Interviewer: A helix phenylalanine sits among strand residues at this site on the bacterial large ribosomal subunit protein uL23. The target sequence is: MTMTEFDPYAHVVRPVMTERSTGLKEKHNQYVFEVQLGSTKTDIKRAIEHIFKVHVSRVRTMRVGGKFRRFGRNTGYRPDWKKAFVTLKSGETIDLMEQSA

Our 78-residue minibinder starts as: PPRIFLVGRVYLLPFEQPVPSRLMEKYRRELMRLGVPFYIFFDKEGYLAVFVDVERLSERKRRQVRRALRRFIREVEQ

Here is the predicted structure of the unmutated complex.
Amino acid sequence: MTMTEFDPYAHVVRPVMTERSTGLKEKHNQYVFEVQLGSTKTDIKRAIEHIFKVHVSRVRTMRVGGKFRRFGRNTGYRPDWKKAFVTLKSGETIDLMEQSA
Amino acid sequence: PPRIFLVGRVYLLPFEQPVPSRLMEKYRRELMRLGVPFYIFFDKEGYLAVFVDVERLSERKRRQVRRALRRFIREVEQ
């Protein structure tokens, strides 16, 4: 069976840019990303290193449960999603030049 | 190196070579004019990547974004 080629761009959905995630950068050199639910720590490490040309020293992940929301009959479990906390090698950074609304 | 477009809900344009500031500014303005959510990342050595969130965009707007990003890639590679 032909092995599926690793696609680094298939794992990282978007950066998570909040005041809380900014604090993690300043205190712990950590960056927060939303990733595909099926992405492993290894997938995420490889993806971030490829996209941002950095060395990742640690990846921690956290499954964020979709919240049950009722809107009459149509209840919305937002799908679970995965949050990745990515620590970079000392001395390396990723900075945001601009984020639009 | 291959030209990479985002698959799924986000278009990602990673940069494999230095991007002149003037060119980044040109396409930053283009994305602003299109009114789409985007993020531009950099480090001490230069620009790293642009993400464009297309999840809530119409197909017409998605096409406009793709065209802009393809032009950006071509100009960077020249």

How are its mutants judged?

Designer: Each is compared with the parent, the best design so far. All structures and outcomes here are computed, not measured. Initially, the binder's third strand pairs with the target from Asp95 to Ser100, while binder Phe41 and Phe51 meet target Phe52.

Interviewer: Is P14W+F41W+F51D tolerated without loss of affinity?

Designer: No, predicted affinity falls. In the parent, binder Pro14 touches target Tyr9, and both phenylalanines cover target Pro15 and Phe52. Aspartate may suit that greasy patch poorly, but the mutant has no reliable pose to confirm it.

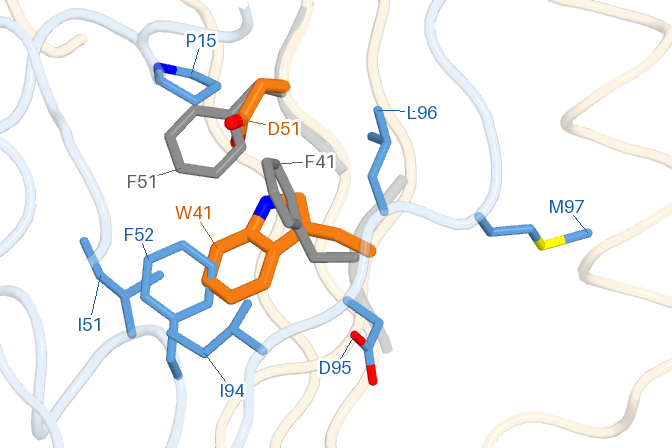
F41W+F51D overlaid on the parent's pose near target Pro15 and Phe52, with old side chains gray, new ones orange and target residues blue. Here and below, any dashes link polar atoms that lie close in one sampled model; the text counts only contacts that most of the models share.

Interviewer: Does the binder bind better with V10E+F15V?

Designer: No, it is predicted to bind worse. Binder Val10 rests on target Val13, and binder Phe15 hydrogen-bonds through its backbone to target Lys53. The mutant's placement is uncertain, though a charge beside valine is plausibly unfavorable.

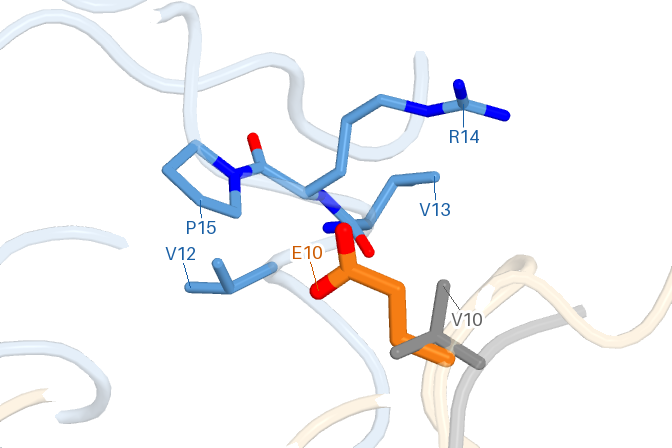
V10E overlaid on the parent's pose near target Val13 and Arg14.

Interviewer: Is binding diminished in the Y39R+K44H mutant?

Designer: Yes, computed binding is diminished. Binder Tyr39 lies against target Pro15, Met17, Leu96 and Gln99, whereas binder Lys44 has no lasting partner. Losing the ring is the likelier cause, although no dependable pose emerges.

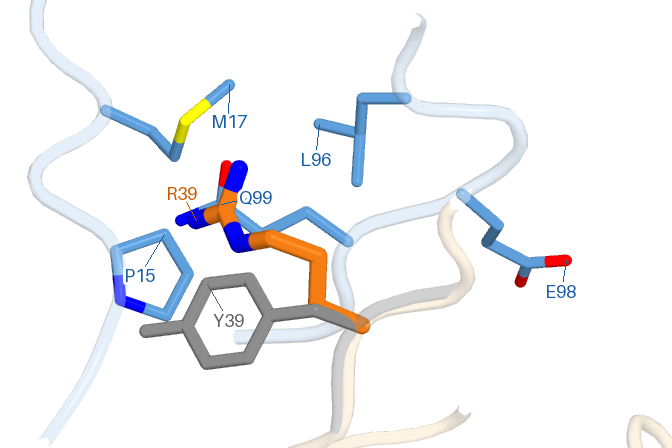
Y39R overlaid on the parent's pose near target Pro15, Met17 and Leu96.

Interviewer: Would swapping the parent for I40M improve our hit?

Designer: No, it is a predicted setback. Binder Ile40 pairs its backbone with the target strand and leans on target Met97. Methionine could do both, so these contacts don't explain the loss, and the new pose is unresolved.

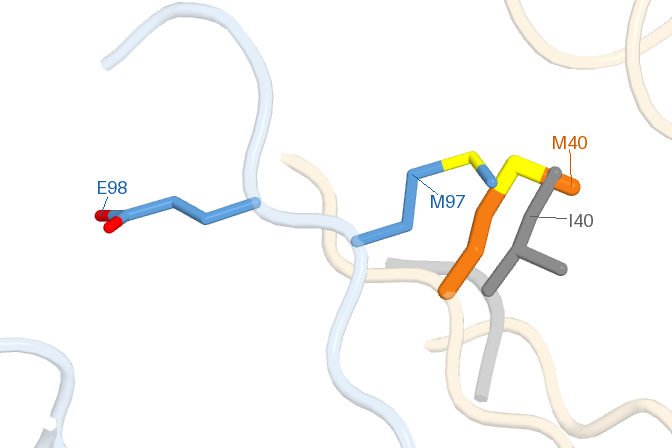
I40M beside target Met97 and Glu98.

Interviewer: With F41A+F42R, does the binder hold on any differently?

Designer: Yes, it loses hold in the prediction. Two rings go at once: binder Phe41 from target Pro15, Phe52, Ile94 and Leu96, and binder Phe42 from target Asp95 through Met97. The mutant cannot be placed reliably, and neither replacement can be singled out.

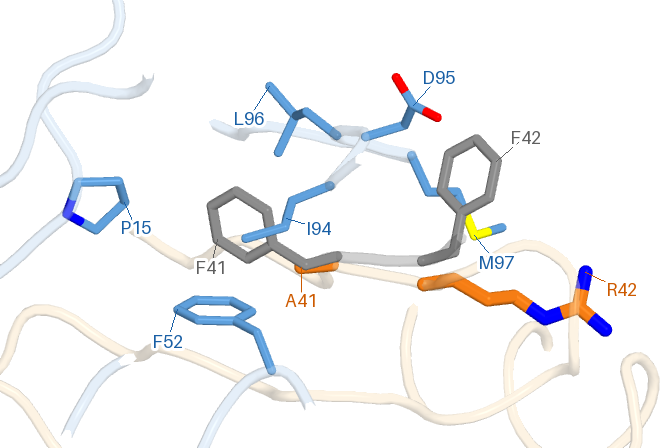
F41A+F42R overlaid on the parent's pose near target Phe52 and Ile94 through Met97.

Interviewer: Would D43N disrupt binding?

Designer: No, it greatly enhances predicted binding and becomes the parent. Binder Asp43, on the third strand, grazes target Thr93, while asparagine also brushes target Phe52 and Asp95. Removing a negative charge near that aspartate may relieve repulsion. Binder Val7 also gains contact with target Gln36.

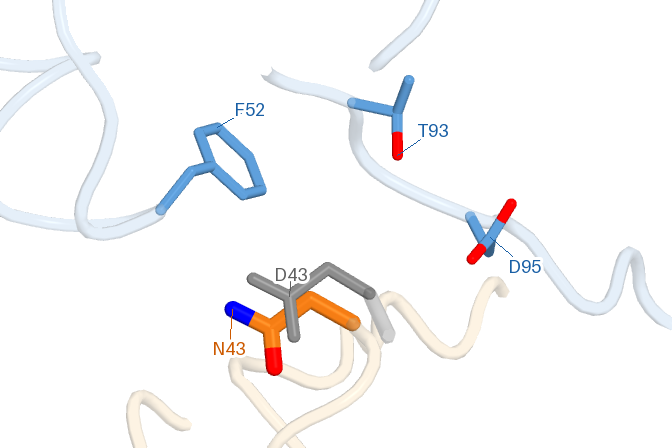
D43N beside target Phe52, Thr93 and Asp95.

Interviewer: Is P14M+M32N+D53Y tolerated?

Designer: No, modelled affinity drops. Binder Met14 reaches target Ile51 as well as Tyr9, binder Tyr53 settles against target Arg14, and binder Asn32 skims the target's tail. But the pose shifts, and binder Val7 and Val10 lose their packing, which may outweigh those gains.

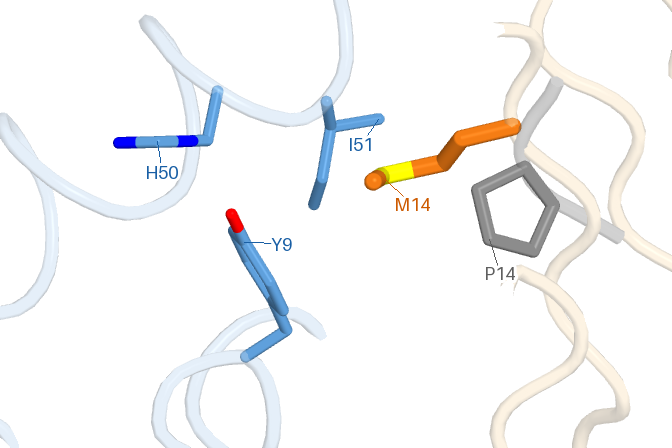
P14M beside target Tyr9, His50 and Ile51.

Interviewer: Does V10Y+F38T+F41W bind better?

Designer: No, it is predicted to be far worse. In the parent, binder Val10 contacts target Val13 and Arg14, binder Phe38 lies along target Gln99, and binder Phe41 faces target Phe52. Larger rings at 10 and 41 may crowd the interface, but there is no trustworthy pose to check.

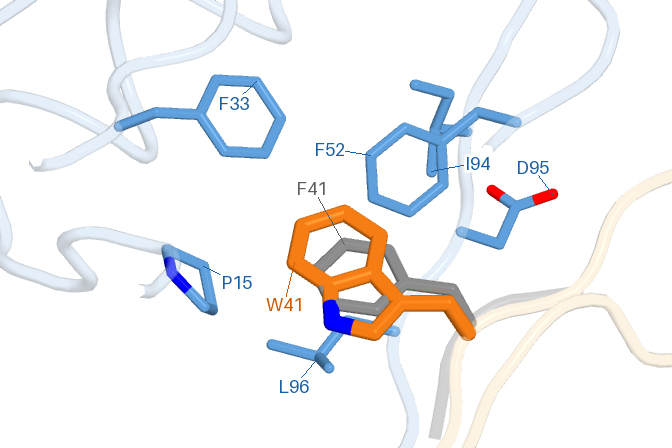
F41W beside target Pro15, Phe52, Ile94 and Leu96.

Interviewer: Is binding diminished with F5H+Y39W+I40M?

Designer: No, predicted binding is enhanced, and this becomes the parent. Binder His5 keeps target Tyr9, and binder Met40 keeps target Met97. Binder Trp39 retains target Pro15 and Leu96 and now reaches Arg14 and Gln99. Since I40M alone lost earlier, the broader ring may be helping, but the background differs and nothing isolates it.

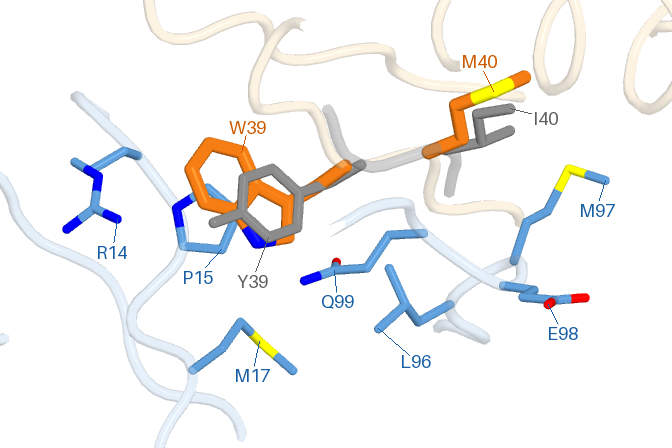
Y39W+I40M beside target Arg14, Pro15, Leu96 and Met97.

Interviewer: Would moving to H5I+M40F+D53E improve our hit?

Designer: No, it is a large predicted setback. Binder position 5 still meets target Tyr9, position 40 still pairs with target Met97, and position 53 still grazes target Arg14. The contacts leave this loss unexplained.

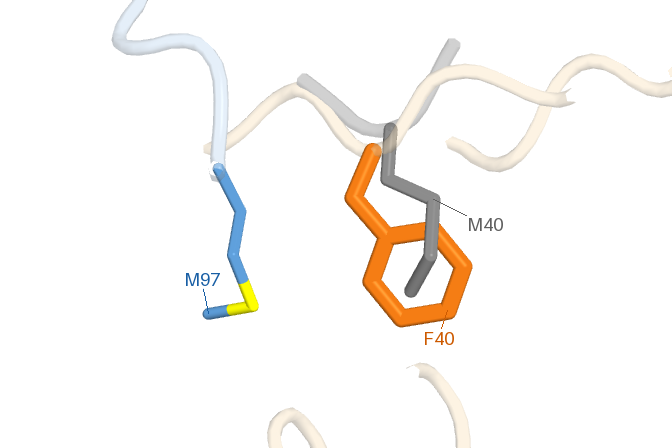
M40F beside target Met97.

Interviewer: Does H5Y+M32E+F42R hold on any differently?

Designer: Yes, its modelled hold weakens. Binder Tyr5 keeps target Tyr9, but M32E trades packing on target Ser100 for a negative charge near target Glu98. Binder Arg42 keeps the backbone bond to target Asp95 but no longer packs against it. Repulsion and lost packing could both contribute.

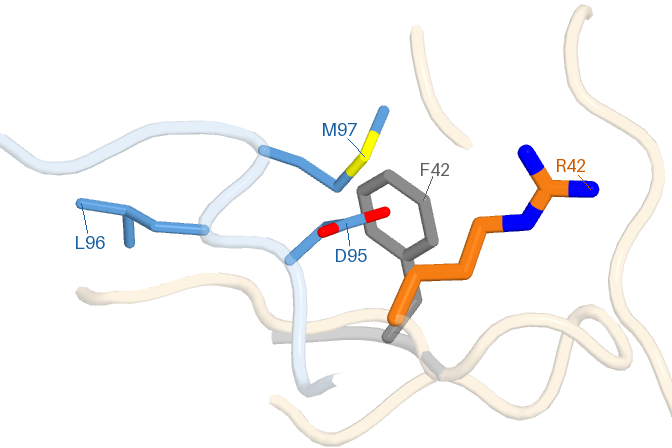
F42R beside target Asp95, Leu96 and Met97.

Interviewer: Would M40Q+F41Y+E45Y disrupt binding?

Designer: Yes, predicted binding suffers. Binder Gln40 keeps its backbone bond to target Met97 but loses the packing. Binder Tyr41 keeps its old neighbors while bringing a hydroxyl among nonpolar side chains. Either could be costly, whereas binder position 45 makes no steady contact before or after.

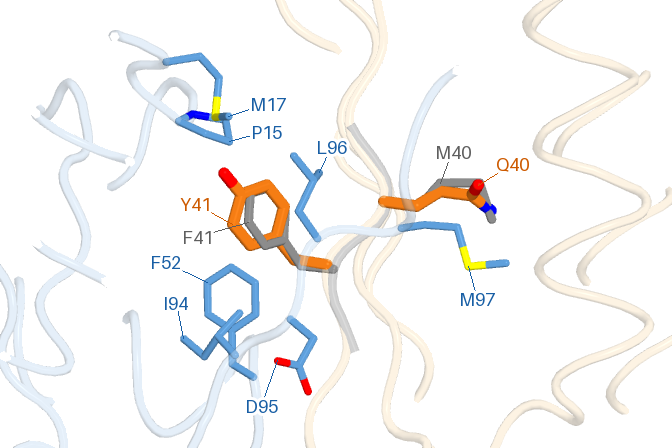
M40Q+F41Y beside target Phe52, Leu96 and Met97.

Interviewer: Is F51L tolerated without loss of affinity?

Designer: Yes, predicted affinity is about unchanged, and the parent stays. Binder Phe51, on the fourth strand, covers target Arg14, Pro15 and Phe52, while leucine only skims target Val13 through Pro15. A fairly large hydrophobic side chain apparently suffices in this parent.

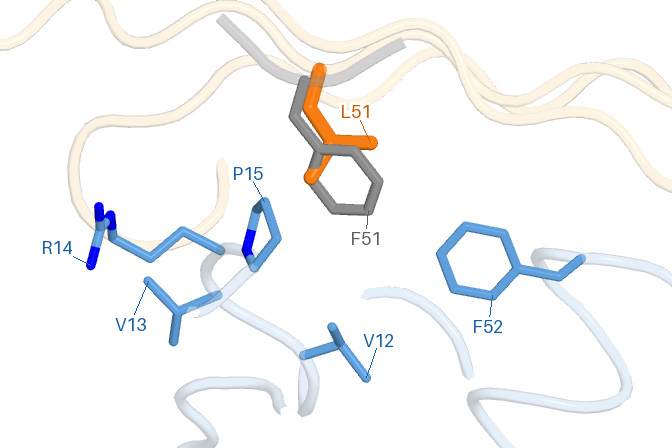
F51L beside target Val13, Arg14, Pro15 and Phe52.

Interviewer: Does the binder bind better with P37R+F41A?

Designer: Yes, it is predicted to bind better and becomes the parent. Binder Pro37 has no steady contact, but arginine in that loop forms a salt bridge with target Glu98, despite lying near target Arg14. Of the old ring's partners, binder Ala41 keeps only target Phe52. Binder Phe38 regains a backbone bond to target Gln99. The bridge may help, or alanine may let the strands settle; their effects aren't separated.

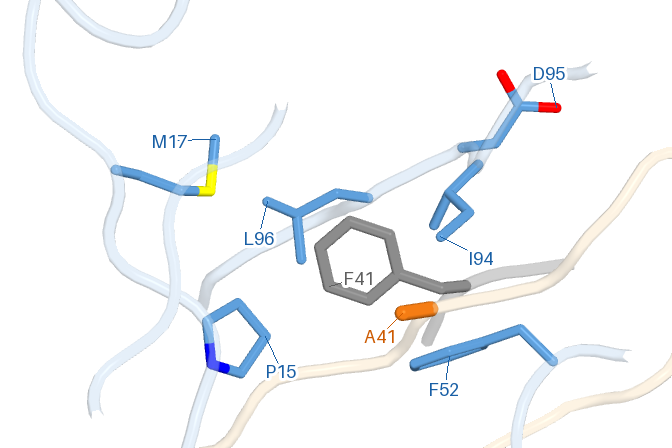
F41A beside target Pro15, Phe52, Ile94 and Leu96.

Interviewer: Is binding diminished in the F51A mutant?

Designer: Yes, in the prediction it is. Binder Phe51 now spans target Val13, Arg14, Pro15 and Phe52, whereas alanine hardly reaches the valine. Binder Asn43 also loses a hydrogen bond to the backbone of target Lys53. Alanine is probably too small for this patch.

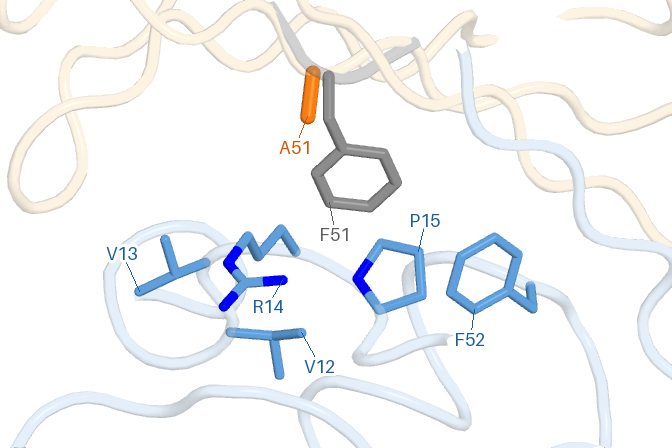
F51A beside target Val13, Arg14, Pro15 and Phe52.

Interviewer: Would swapping the parent for F51W+R60S improve our hit?

Designer: No, a setback is predicted. Binder position 60 stays off the interface. Binder Trp51 keeps target Arg14, Pro15 and Phe52 but loses Val13, and that same hydrogen bond from binder Asn43 disappears. Tryptophan may be too bulky here.

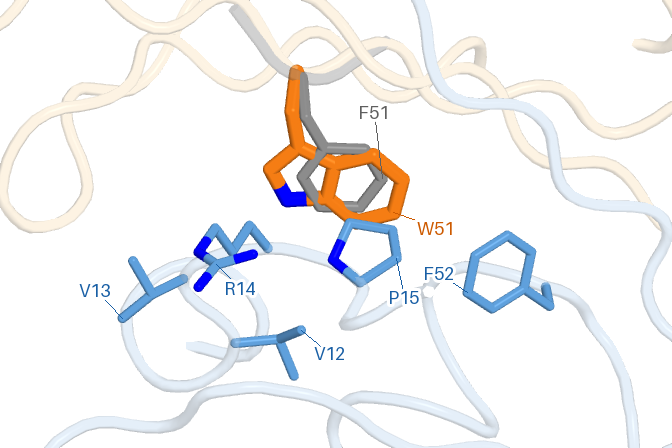
F51W beside target Val13, Arg14, Pro15 and Phe52.

Interviewer: With P14A, does the binder hold on any differently?

Designer: Not really; its predicted hold is much the same, so the parent stays. Binder Pro14 rests on target Tyr9, while alanine lightly touches target Tyr9 and Ile51. The proline's packing seems to contribute little.

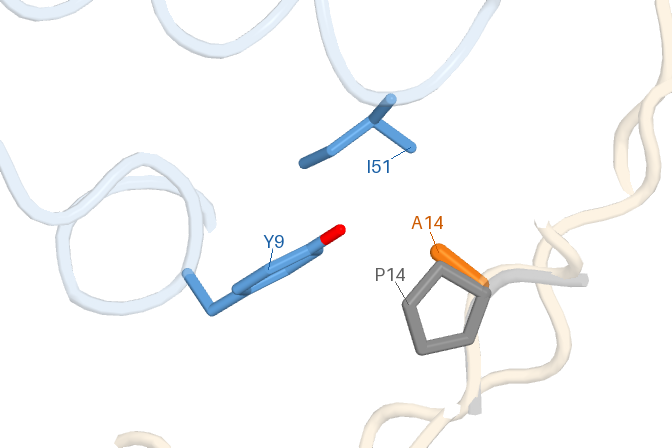
P14A beside target Tyr9 and Ile51.

Interviewer: Which design is best overall?

Designer: The one carrying F5H+P37R+Y39W+I40M+F41A+D43N. It is predicted to be far better than the start, with a confidently modelled interface. Its sequence is: PPRIHLVGRVYLLPFEQPVPSRLMEKYRRELMRLGVRFWMAFNKEGYLAVFVDVERLSERKRRQVRRALRRFIREVEQ

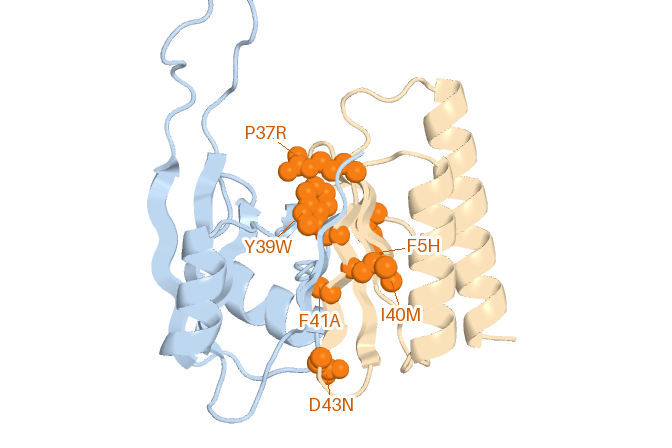
The final complex, with the target pale blue, the binder pale orange and side chains that differ from the start as orange spheres.

Interviewer: What does this target want from a binder?

Designer: The predictions favor a strand whose positions 38, 40 and 42 pair, backbone to backbone, with target Gln99, Met97 and Asp95. Neutral asparagine at binder 43 is the clearest single gain, and it ends up bonding to the backbone of target Phe52 and Lys53. Binder 51 is best served by a hydrophobic side chain of leucine or phenylalanine size near target Pro15.

Supported only in combination are binder Trp39 over target Pro15 and Leu96, binder Met40 on target Met97, and binder Arg37 by target Glu98, together with a small residue at binder 41.

The predictions disfavor alanine at binder 51. With less certainty, since the replacements came in groups, they also disfavor acids at binder 10, 32 or 51, arginine at 39 or 42, and rings larger than phenylalanine at 41 or 51.